# A nanobody against a YkyA family protein

The starting design is a nanobody (VHH) that lies against a helical surface of its target, a YkyA family protein from Paenibacillus larvae. All structures and effects described here are computed predictions, plausible but untested by experiment.

Target sequence: MEKWKGNIEQRKQLLDQKKTGITQAEERLKGIDSEIGKIKSGELKEKAVKMNQAYQDRIKTFGDLYGAYEKAFEQEEELVKSFEKVPTDLNEIKTKVTSYNDSYQKVNELKNKLNKETDQFNQAKDSLYQSAVKKG

Starting design: EVQLVESGGGLVQAGGSLRLSCVASGITIEDRVTAWYRQPPGNERDWVATILEFGIIEADSVKGRFTVSRDNAKNTLYLQMNSLEPEDTATYYCWDLTNYIWGQGTLVTVSS

This is the structural model for those sequences.
Amino acid sequence: MEKWKGNIEQRKQLLDQKKTGITQAEERLKGIDSEIGKIKSGELKEKAVKMNQAYQDRIKTFGDLYGAYEKAFEQEEELVKSFEKVPTDLNEIKTKVTSYNDSYQKVNELKNKLNKETDQFNQAKDSLYQSAVKKG
Amino acid sequence: EVQLVESGGGLVQAGGSLRLSCVASGITIEDRVTAWYRQPPGNERDWVATILEFGIIEADSVKGRFTVSRDNAKNTLYLQMNSLEPEDTATYYCWDLTNYIWGQGTLVTVSS
């Protein structure tokens, strides 16, 4: 019990740190449309737009993931609490396990989506860099 | 088909130790919600421990004496029981809470 309490608190803290980083990234993106608008090469400008869109998609997906984690932590805590009762109510546990599993399935789906969007961003960034060097 | 098979039960003197095994087939036990329960003679099933993806929780009655572990390569859940007492006498069951499958149980008898 004590190890689990430490573990979930650590996971909550790591998630909050990631949210802070995303908020800072959103601030740095202000004005990026204006900087893209200054690009004279049509090819470089198009690739910069694609890179910025991929980055925006990642930010949105992380927001969804943050919310899914908050729900999953709540369901995890409710399940753990149910085991403290004696005798154990097996029907109550069945319901809470289902809710726990569903919430972490959603977390895993969004993690996979975020990983894919990260790959798309890196590809768009590399594509822009290669075109800038080639034209340069 | 999902199947759980417990083993390792037997007769042991008070203060002794046993390690129970639960071998799963038809599922991968890694990252599954699984539990150990026990049923003392003439009594209802009691919760012993639950393994979640991110941690293990144990009943207060076995805290410090029982340890749960998992060997993913062998698809096996373990219950290490130390400092056994006569009140630990029970049939011990492995339970897959995700699929609601119980094992057949393994009997542990602790004599004074």

Residues are numbered sequentially along each chain, not by an antibody scheme. Binder residues Trp47, Thr50, Ile57 and Leu97 gather around target Phe83. On one side, binder Tyr37 and Trp95 meet target Leu90, and binder Tyr100 rests on target Lys94. Elsewhere, binder Val33 touches the target's own Tyr100, and binder Phe54 reaches target Arg11 and Tyr104. Each variant is compared with its parent, the best design up to that point.

## T34L and E53R

Together, T34L and E53R greatly improve predicted binding. In CDR2, binder Glu53 only grazes target Tyr100, whereas Arg53 lies against target Tyr100 and Tyr104 and makes a backbone hydrogen bond with the former. Arginine's long chain and flat, cationic tip suit aromatic surfaces. Binder position 34 makes no lasting contact either way, so Arg53 is the likelier contributor, though neither mutation is tested alone. Both are carried forward.

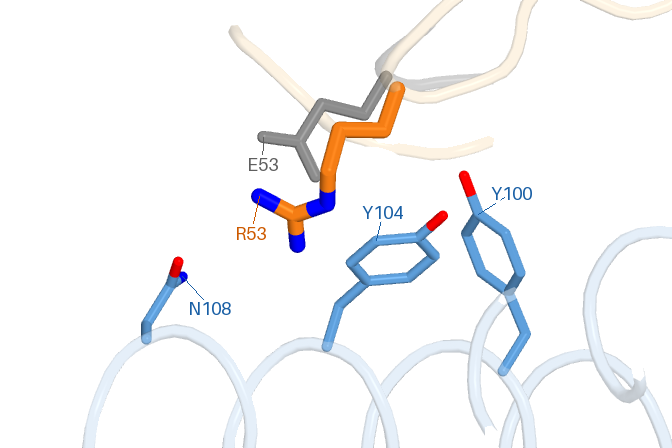
E53R, with the old side chain in gray, the new in orange, and target Tyr100, Tyr104 and Asn108 in blue. Each close-up shows one of several predicted models, with close polar atoms joined by dashes; some don't hold up in repeat predictions, and the text doesn't count them.

## L52K

Consider L52K, which is predicted to worsen binding sharply. Binder Leu52 sits loosely among target Trp4, Glu76, Leu79, Val80 and Tyr100. Lys52 meets target Trp4 and Phe83 in a shifted pose, and binder Arg53 loses its hold on target Tyr100. This largely nonpolar site probably accommodates a charge poorly. The parent stays.

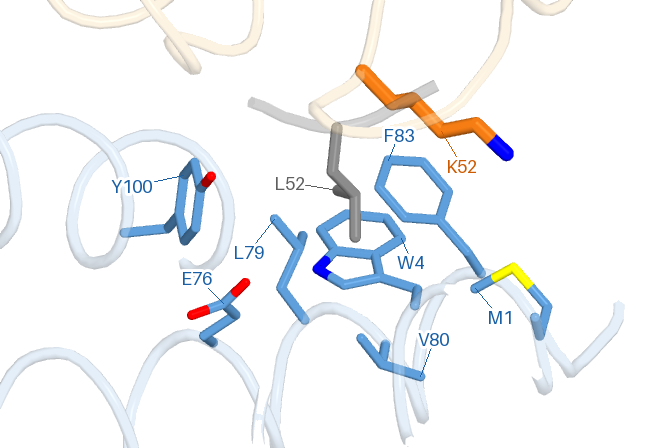
L52K among target Trp4, Glu76, Leu79, Val80, Phe83 and Tyr100.

## I56N

With I56N, the binder is expected to hold the target about as firmly. Binder Ile56 merely brushes target Met1 and Trp4, and Asn56 still brushes the latter, so there seems to be little packing to lose. The mutation is not kept.

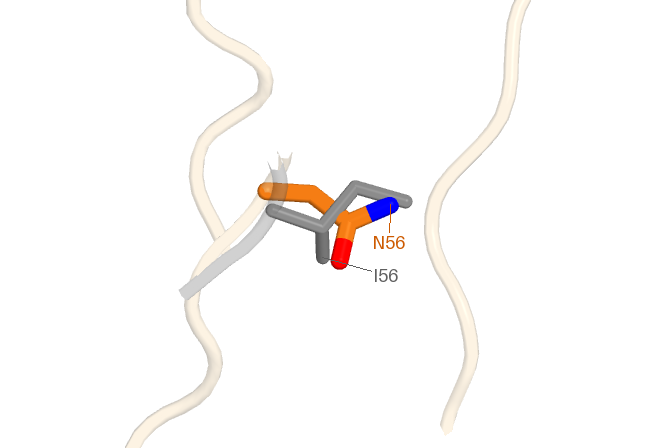
I56N, with no target residue near enough to be drawn.

## R53T and L97Y

R53T with L97Y weakens predicted binding. Binder Thr53 keeps the backbone hydrogen bond but no longer reaches target Tyr104. Binder Tyr97 covers target Phe83, Ile93 and Val97 just as leucine does, while neighboring binder Thr98 loses its hydrogen bond to target Asn101. Either mutation could be responsible, and both are dropped.

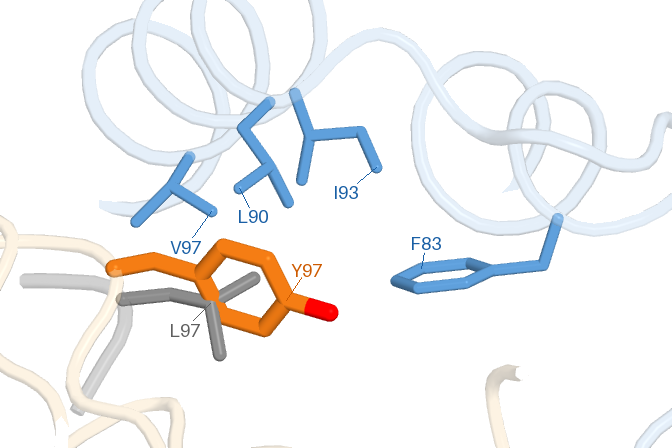
L97Y beside target Phe83, Leu90, Ile93 and Val97.

## G55L

Consider G55L, which improves binding in the model. Having no side chain, binder Gly55 scarcely reaches target Trp4, but Leu55 rests against both Trp4 and Asn7. Binder Leu52 also settles onto target Leu79 and Tyr100, suggesting that filling this space seats CDR2 more snugly. This variant becomes the parent.

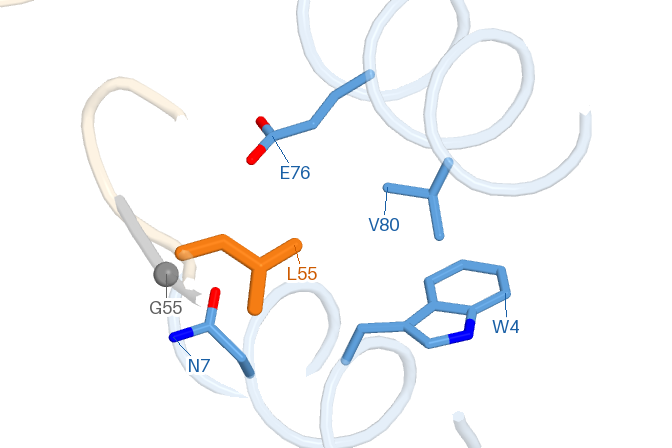
G55L beside target Trp4, Asn7, Glu76 and Val80.

## T98L and Y100D

With T98L and Y100D, the binder's predicted grip is about the same. In CDR3, Leu98 trades the hydrogen bond to target Asn101 for packing against target Val97 and Asn101. Binder Asp100 stays against target Lys94 and adds a salt bridge to it. A loss and a gain may cancel, or both may be minor. The parent is unchanged.

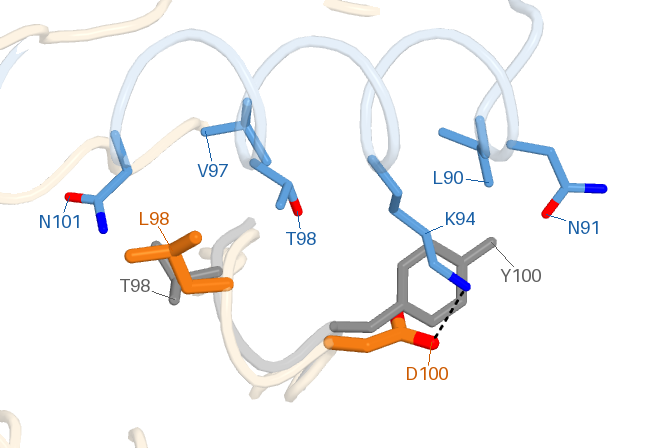
T98L and Y100D near target Lys94, Val97 and Asn101.

## L52Q and Y100F

L52Q with Y100F greatly weakens predicted binding. The binder adopts a different pose, in which its Gln52 hydrogen-bonds to target Asn101 and its Phe100 lies on target Leu90 instead of Lys94. Losing leucine's nonpolar fit against target Leu79 and Tyr100 is a plausible cause, although the effects cannot be separated. Neither mutation is kept.

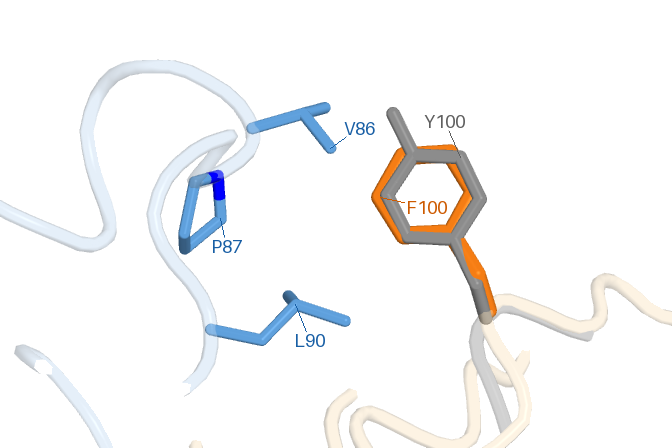
Y100F near target Val86, Pro87 and Leu90, with the old binder laid onto the new pose.

## L52V and I57L

Consider L52V with I57L, which is computed to worsen binding severely. The shorter binder Val52 loses target Leu79, and binder Leu57 loses target Trp4. The pose shifts, breaking the backbone hydrogen bond between binder Arg53 and target Tyr100. Both mutations preserve hydrophobicity, so side-chain shape appears to matter too. The parent stays.

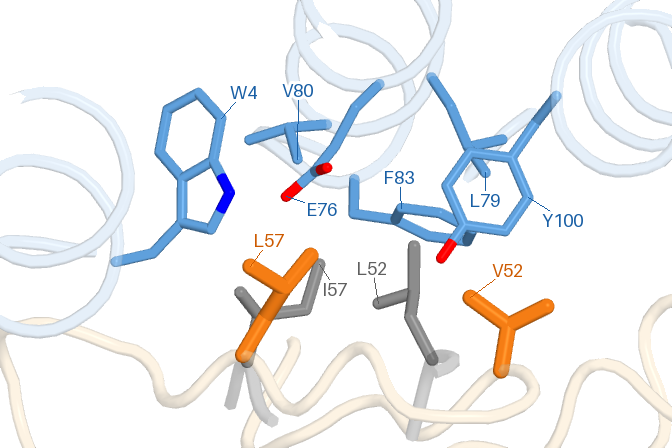
L52V and I57L among target Trp4, Leu79, Val80, Phe83 and Tyr100.

## I56T and Y100D

With I56T and Y100D, the binder is predicted to hold the target more firmly. Binder Ile56 has no lasting contact in this parent, whereas Thr56 hydrogen-bonds to target Lys3. Binder Asp100 again forms a salt bridge with target Lys94. Each mutation gives a lysine a polar partner, which may explain the gain, but their shares are unknown. Both pass into the new parent.

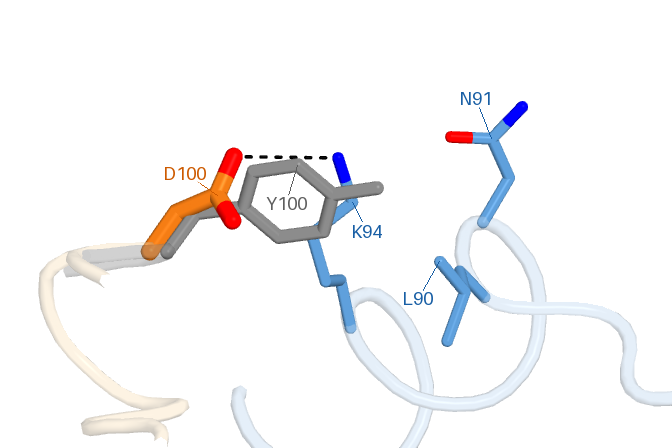
Y100D beside target Leu90, Asn91 and Lys94.

## F54R and L55F

F54R with L55F weakens modelled binding. Binder Arg54 gives up phenylalanine's contact with target Tyr104 and brings a positive charge close to target Arg11. Binder Phe55 extends to target Glu76 and Val80, but that wider contact may not offset the repulsion and lost packing. The variant is set aside.

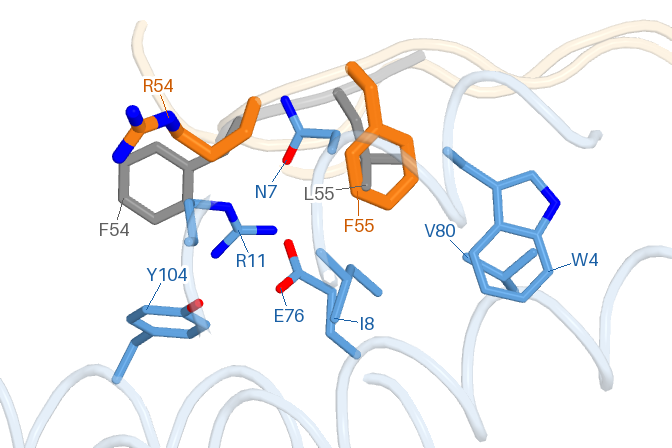
F54R and L55F near target Trp4, Arg11, Glu76, Val80 and Tyr104.

## T50S and L55I

Consider T50S with L55I, which leaves predicted binding about where it is. Binder Ser50 still touches target Phe83. Binder Ile55 keeps target Trp4 and Asn7 while exchanging Ile8 for Glu76. These modest changes seem tolerated together, but neither is adopted.

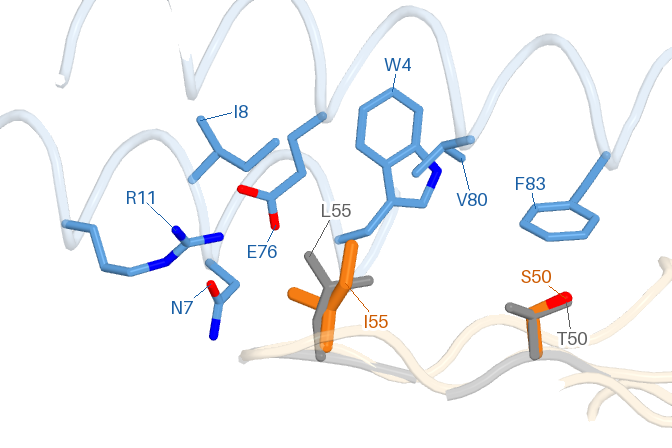
T50S and L55I near target Trp4, Asn7, Ile8, Glu76 and Phe83.

## L52A and L55W

With L52A and L55W, the binder is expected to hold the target less firmly. Binder Ala52 loses target Leu79 and hardly reaches target Tyr100. The bulky binder Trp55 covers both and hydrogen-bonds to target Glu76 and Tyr100, perhaps partly replacing the missing leucine. Even so, binder Arg53 loses its backbone hydrogen bond. The parent stays.

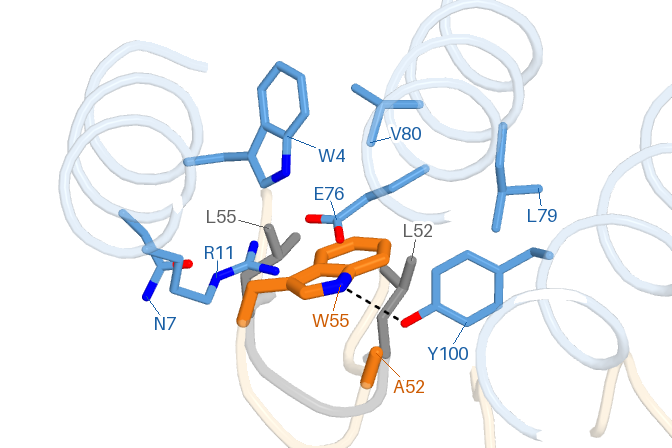
L52A and L55W among target Trp4, Glu76, Leu79, Val80 and Tyr100.

## L52V and F54L

L52V with F54L greatly weakens predicted binding. Binder Val52 again misses target Leu79, and binder Leu54 keeps none of phenylalanine's contacts with target Asn7, Arg11 and Tyr104. Hydrogen bonds from binder Arg53 and Thr98 also disappear, suggesting a disturbance that spreads beyond the mutated positions. Both mutations are dropped.

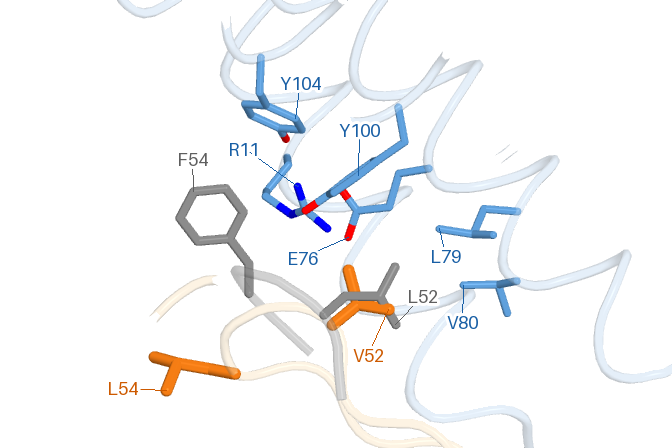
L52V and F54L near target Arg11, Glu76, Leu79, Tyr100 and Tyr104.

## N99S

Consider N99S, which has little effect on computed binding. Neither side chain at binder position 99 engages the target steadily, which probably explains the indifference, even within CDR3. The parent keeps its asparagine.

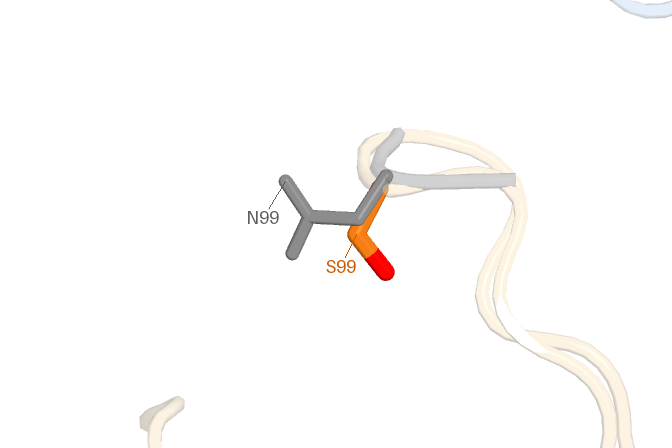
N99S, with no target residue close enough to appear.

## L52R

With L52R, the binder is predicted to hold the target far less firmly. The pose shifts, taking binder Arg52 to target Glu26 and Leu29 and into a salt bridge with target Asp33, while binder Arg53 loses target Tyr100 and Asn101. As with lysine, the charge seems ill suited to leucine's site, and the new salt bridge does not compensate. Leucine is retained.

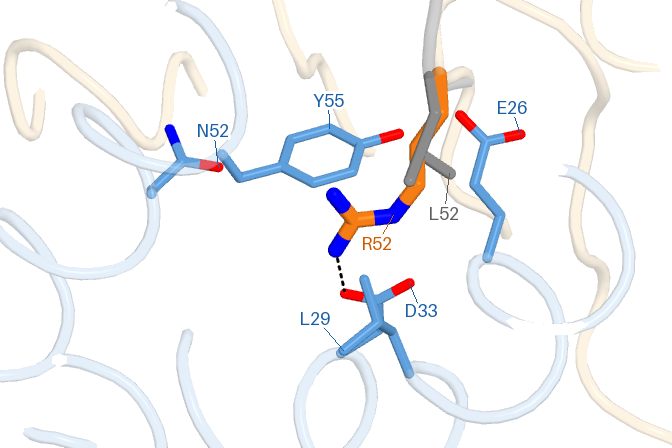
L52R near target Glu26, Leu29 and Asp33, with the old binder laid onto the new pose.

## R53G and L55E

R53G with L55E sharply weakens modelled binding. Binder Gly53 retains only a glancing contact with target Tyr100. Binder Glu55 hydrogen-bonds to target Asn7 but puts a charge beside target Trp4, and binder Phe54 loses its hold on target Asn7 and Arg11. Lost packing, a more flexible loop and the added charge may all contribute. The parent stays.

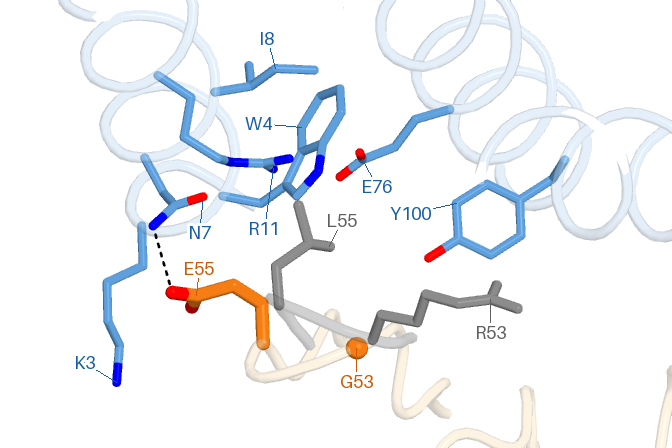
R53G and L55E near target Trp4, Asn7, Arg11 and Tyr100.

## R53S and T98L

Consider R53S with T98L, which is predicted to worsen binding. Binder Ser53 keeps the backbone hydrogen bond but not the packing against target Tyr100 and Tyr104, and both mutated positions lose their hydrogen bonds to target Asn101. Since T98L is tolerated alongside Y100D, suspicion falls mainly on R53S, though T98L may also carry a cost. Neither is kept.

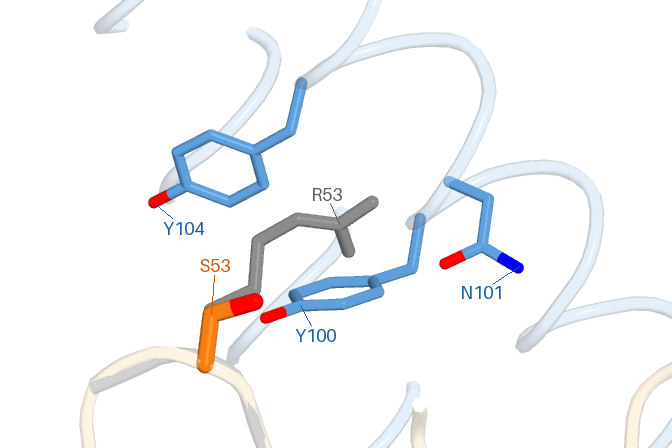
R53S beside target Tyr100, Asn101 and Tyr104.

## R53N and F54I

With R53N and F54I, the binder's predicted hold is weaker. Binder Asn53 keeps only the backbone hydrogen bond with target Tyr100, and binder Ile54 only the contact with target Arg11. Neither reaches target Tyr104, so the smaller side chains probably leave too much of this aromatic patch uncovered. The parent stands.

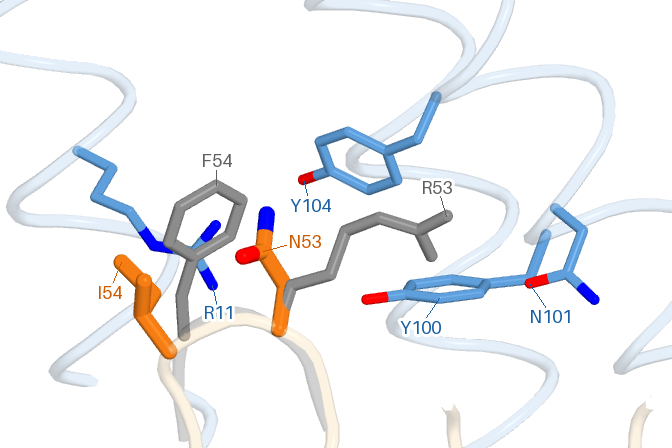
R53N and F54I near target Arg11, Tyr100, Asn101 and Tyr104.

## The resulting design

The best design carries T34L, E53R, G55L, I56T and Y100D. It is predicted to bind far better than the starting design, and its interface is modelled with confidence.

Final design: EVQLVESGGGLVQAGGSLRLSCVASGITIEDRVLAWYRQPPGNERDWVATILRFLTIEADSVKGRFTVSRDNAKNTLYLQMNSLEPEDTATYYCWDLTNDIWGQGTLVTVSS

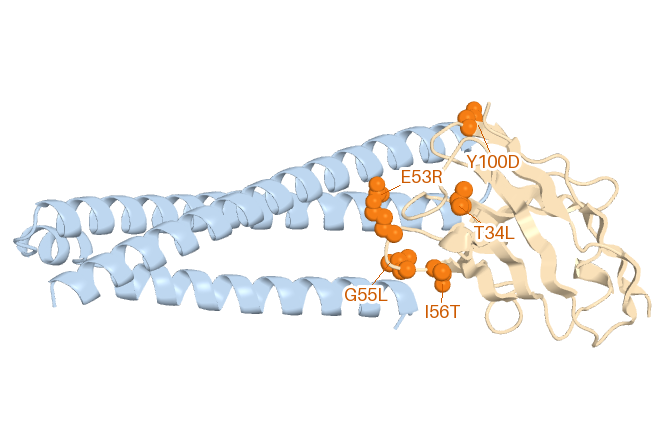
The whole final complex, with the target in pale blue, the binder in pale orange and the side chains that differ from the start as orange spheres.

## What this target wants from a binder

The predictions favor a closely fitted CDR2. Binder position 52 prefers leucine against target Leu79 and Tyr100. Every variant replacing it fares worse, although only lysine and arginine are tested alone. Paired mutations point to arginine at binder position 53, spanning target Tyr100, Asn101 and Tyr104, and to phenylalanine at 54, against target Arg11 and Tyr104. Binder position 55 benefits from a medium-sized nonpolar side chain, leucine or perhaps isoleucine, against target Trp4.

Beside this loop, the favored design keeps binder Trp47, Ile57 and Leu97 around target Phe83, and binder Tyr37 and Trp95 on target Leu90. Polar partners complete the interface: binder Thr56 and Glu58 for target Lys3, binder Lys63 for target Glu2, binder Thr98 for target Asn101, and binder Asp100 for target Lys94. Their individual worth is not established.

The predictions disfavor charged, polar or smaller residues at binder position 52, short side chains at 53, and a positive charge or smaller aliphatic residue at 54. New contacts deserve caution when they come at the expense of CDR2's seat on target Tyr100 and Tyr104.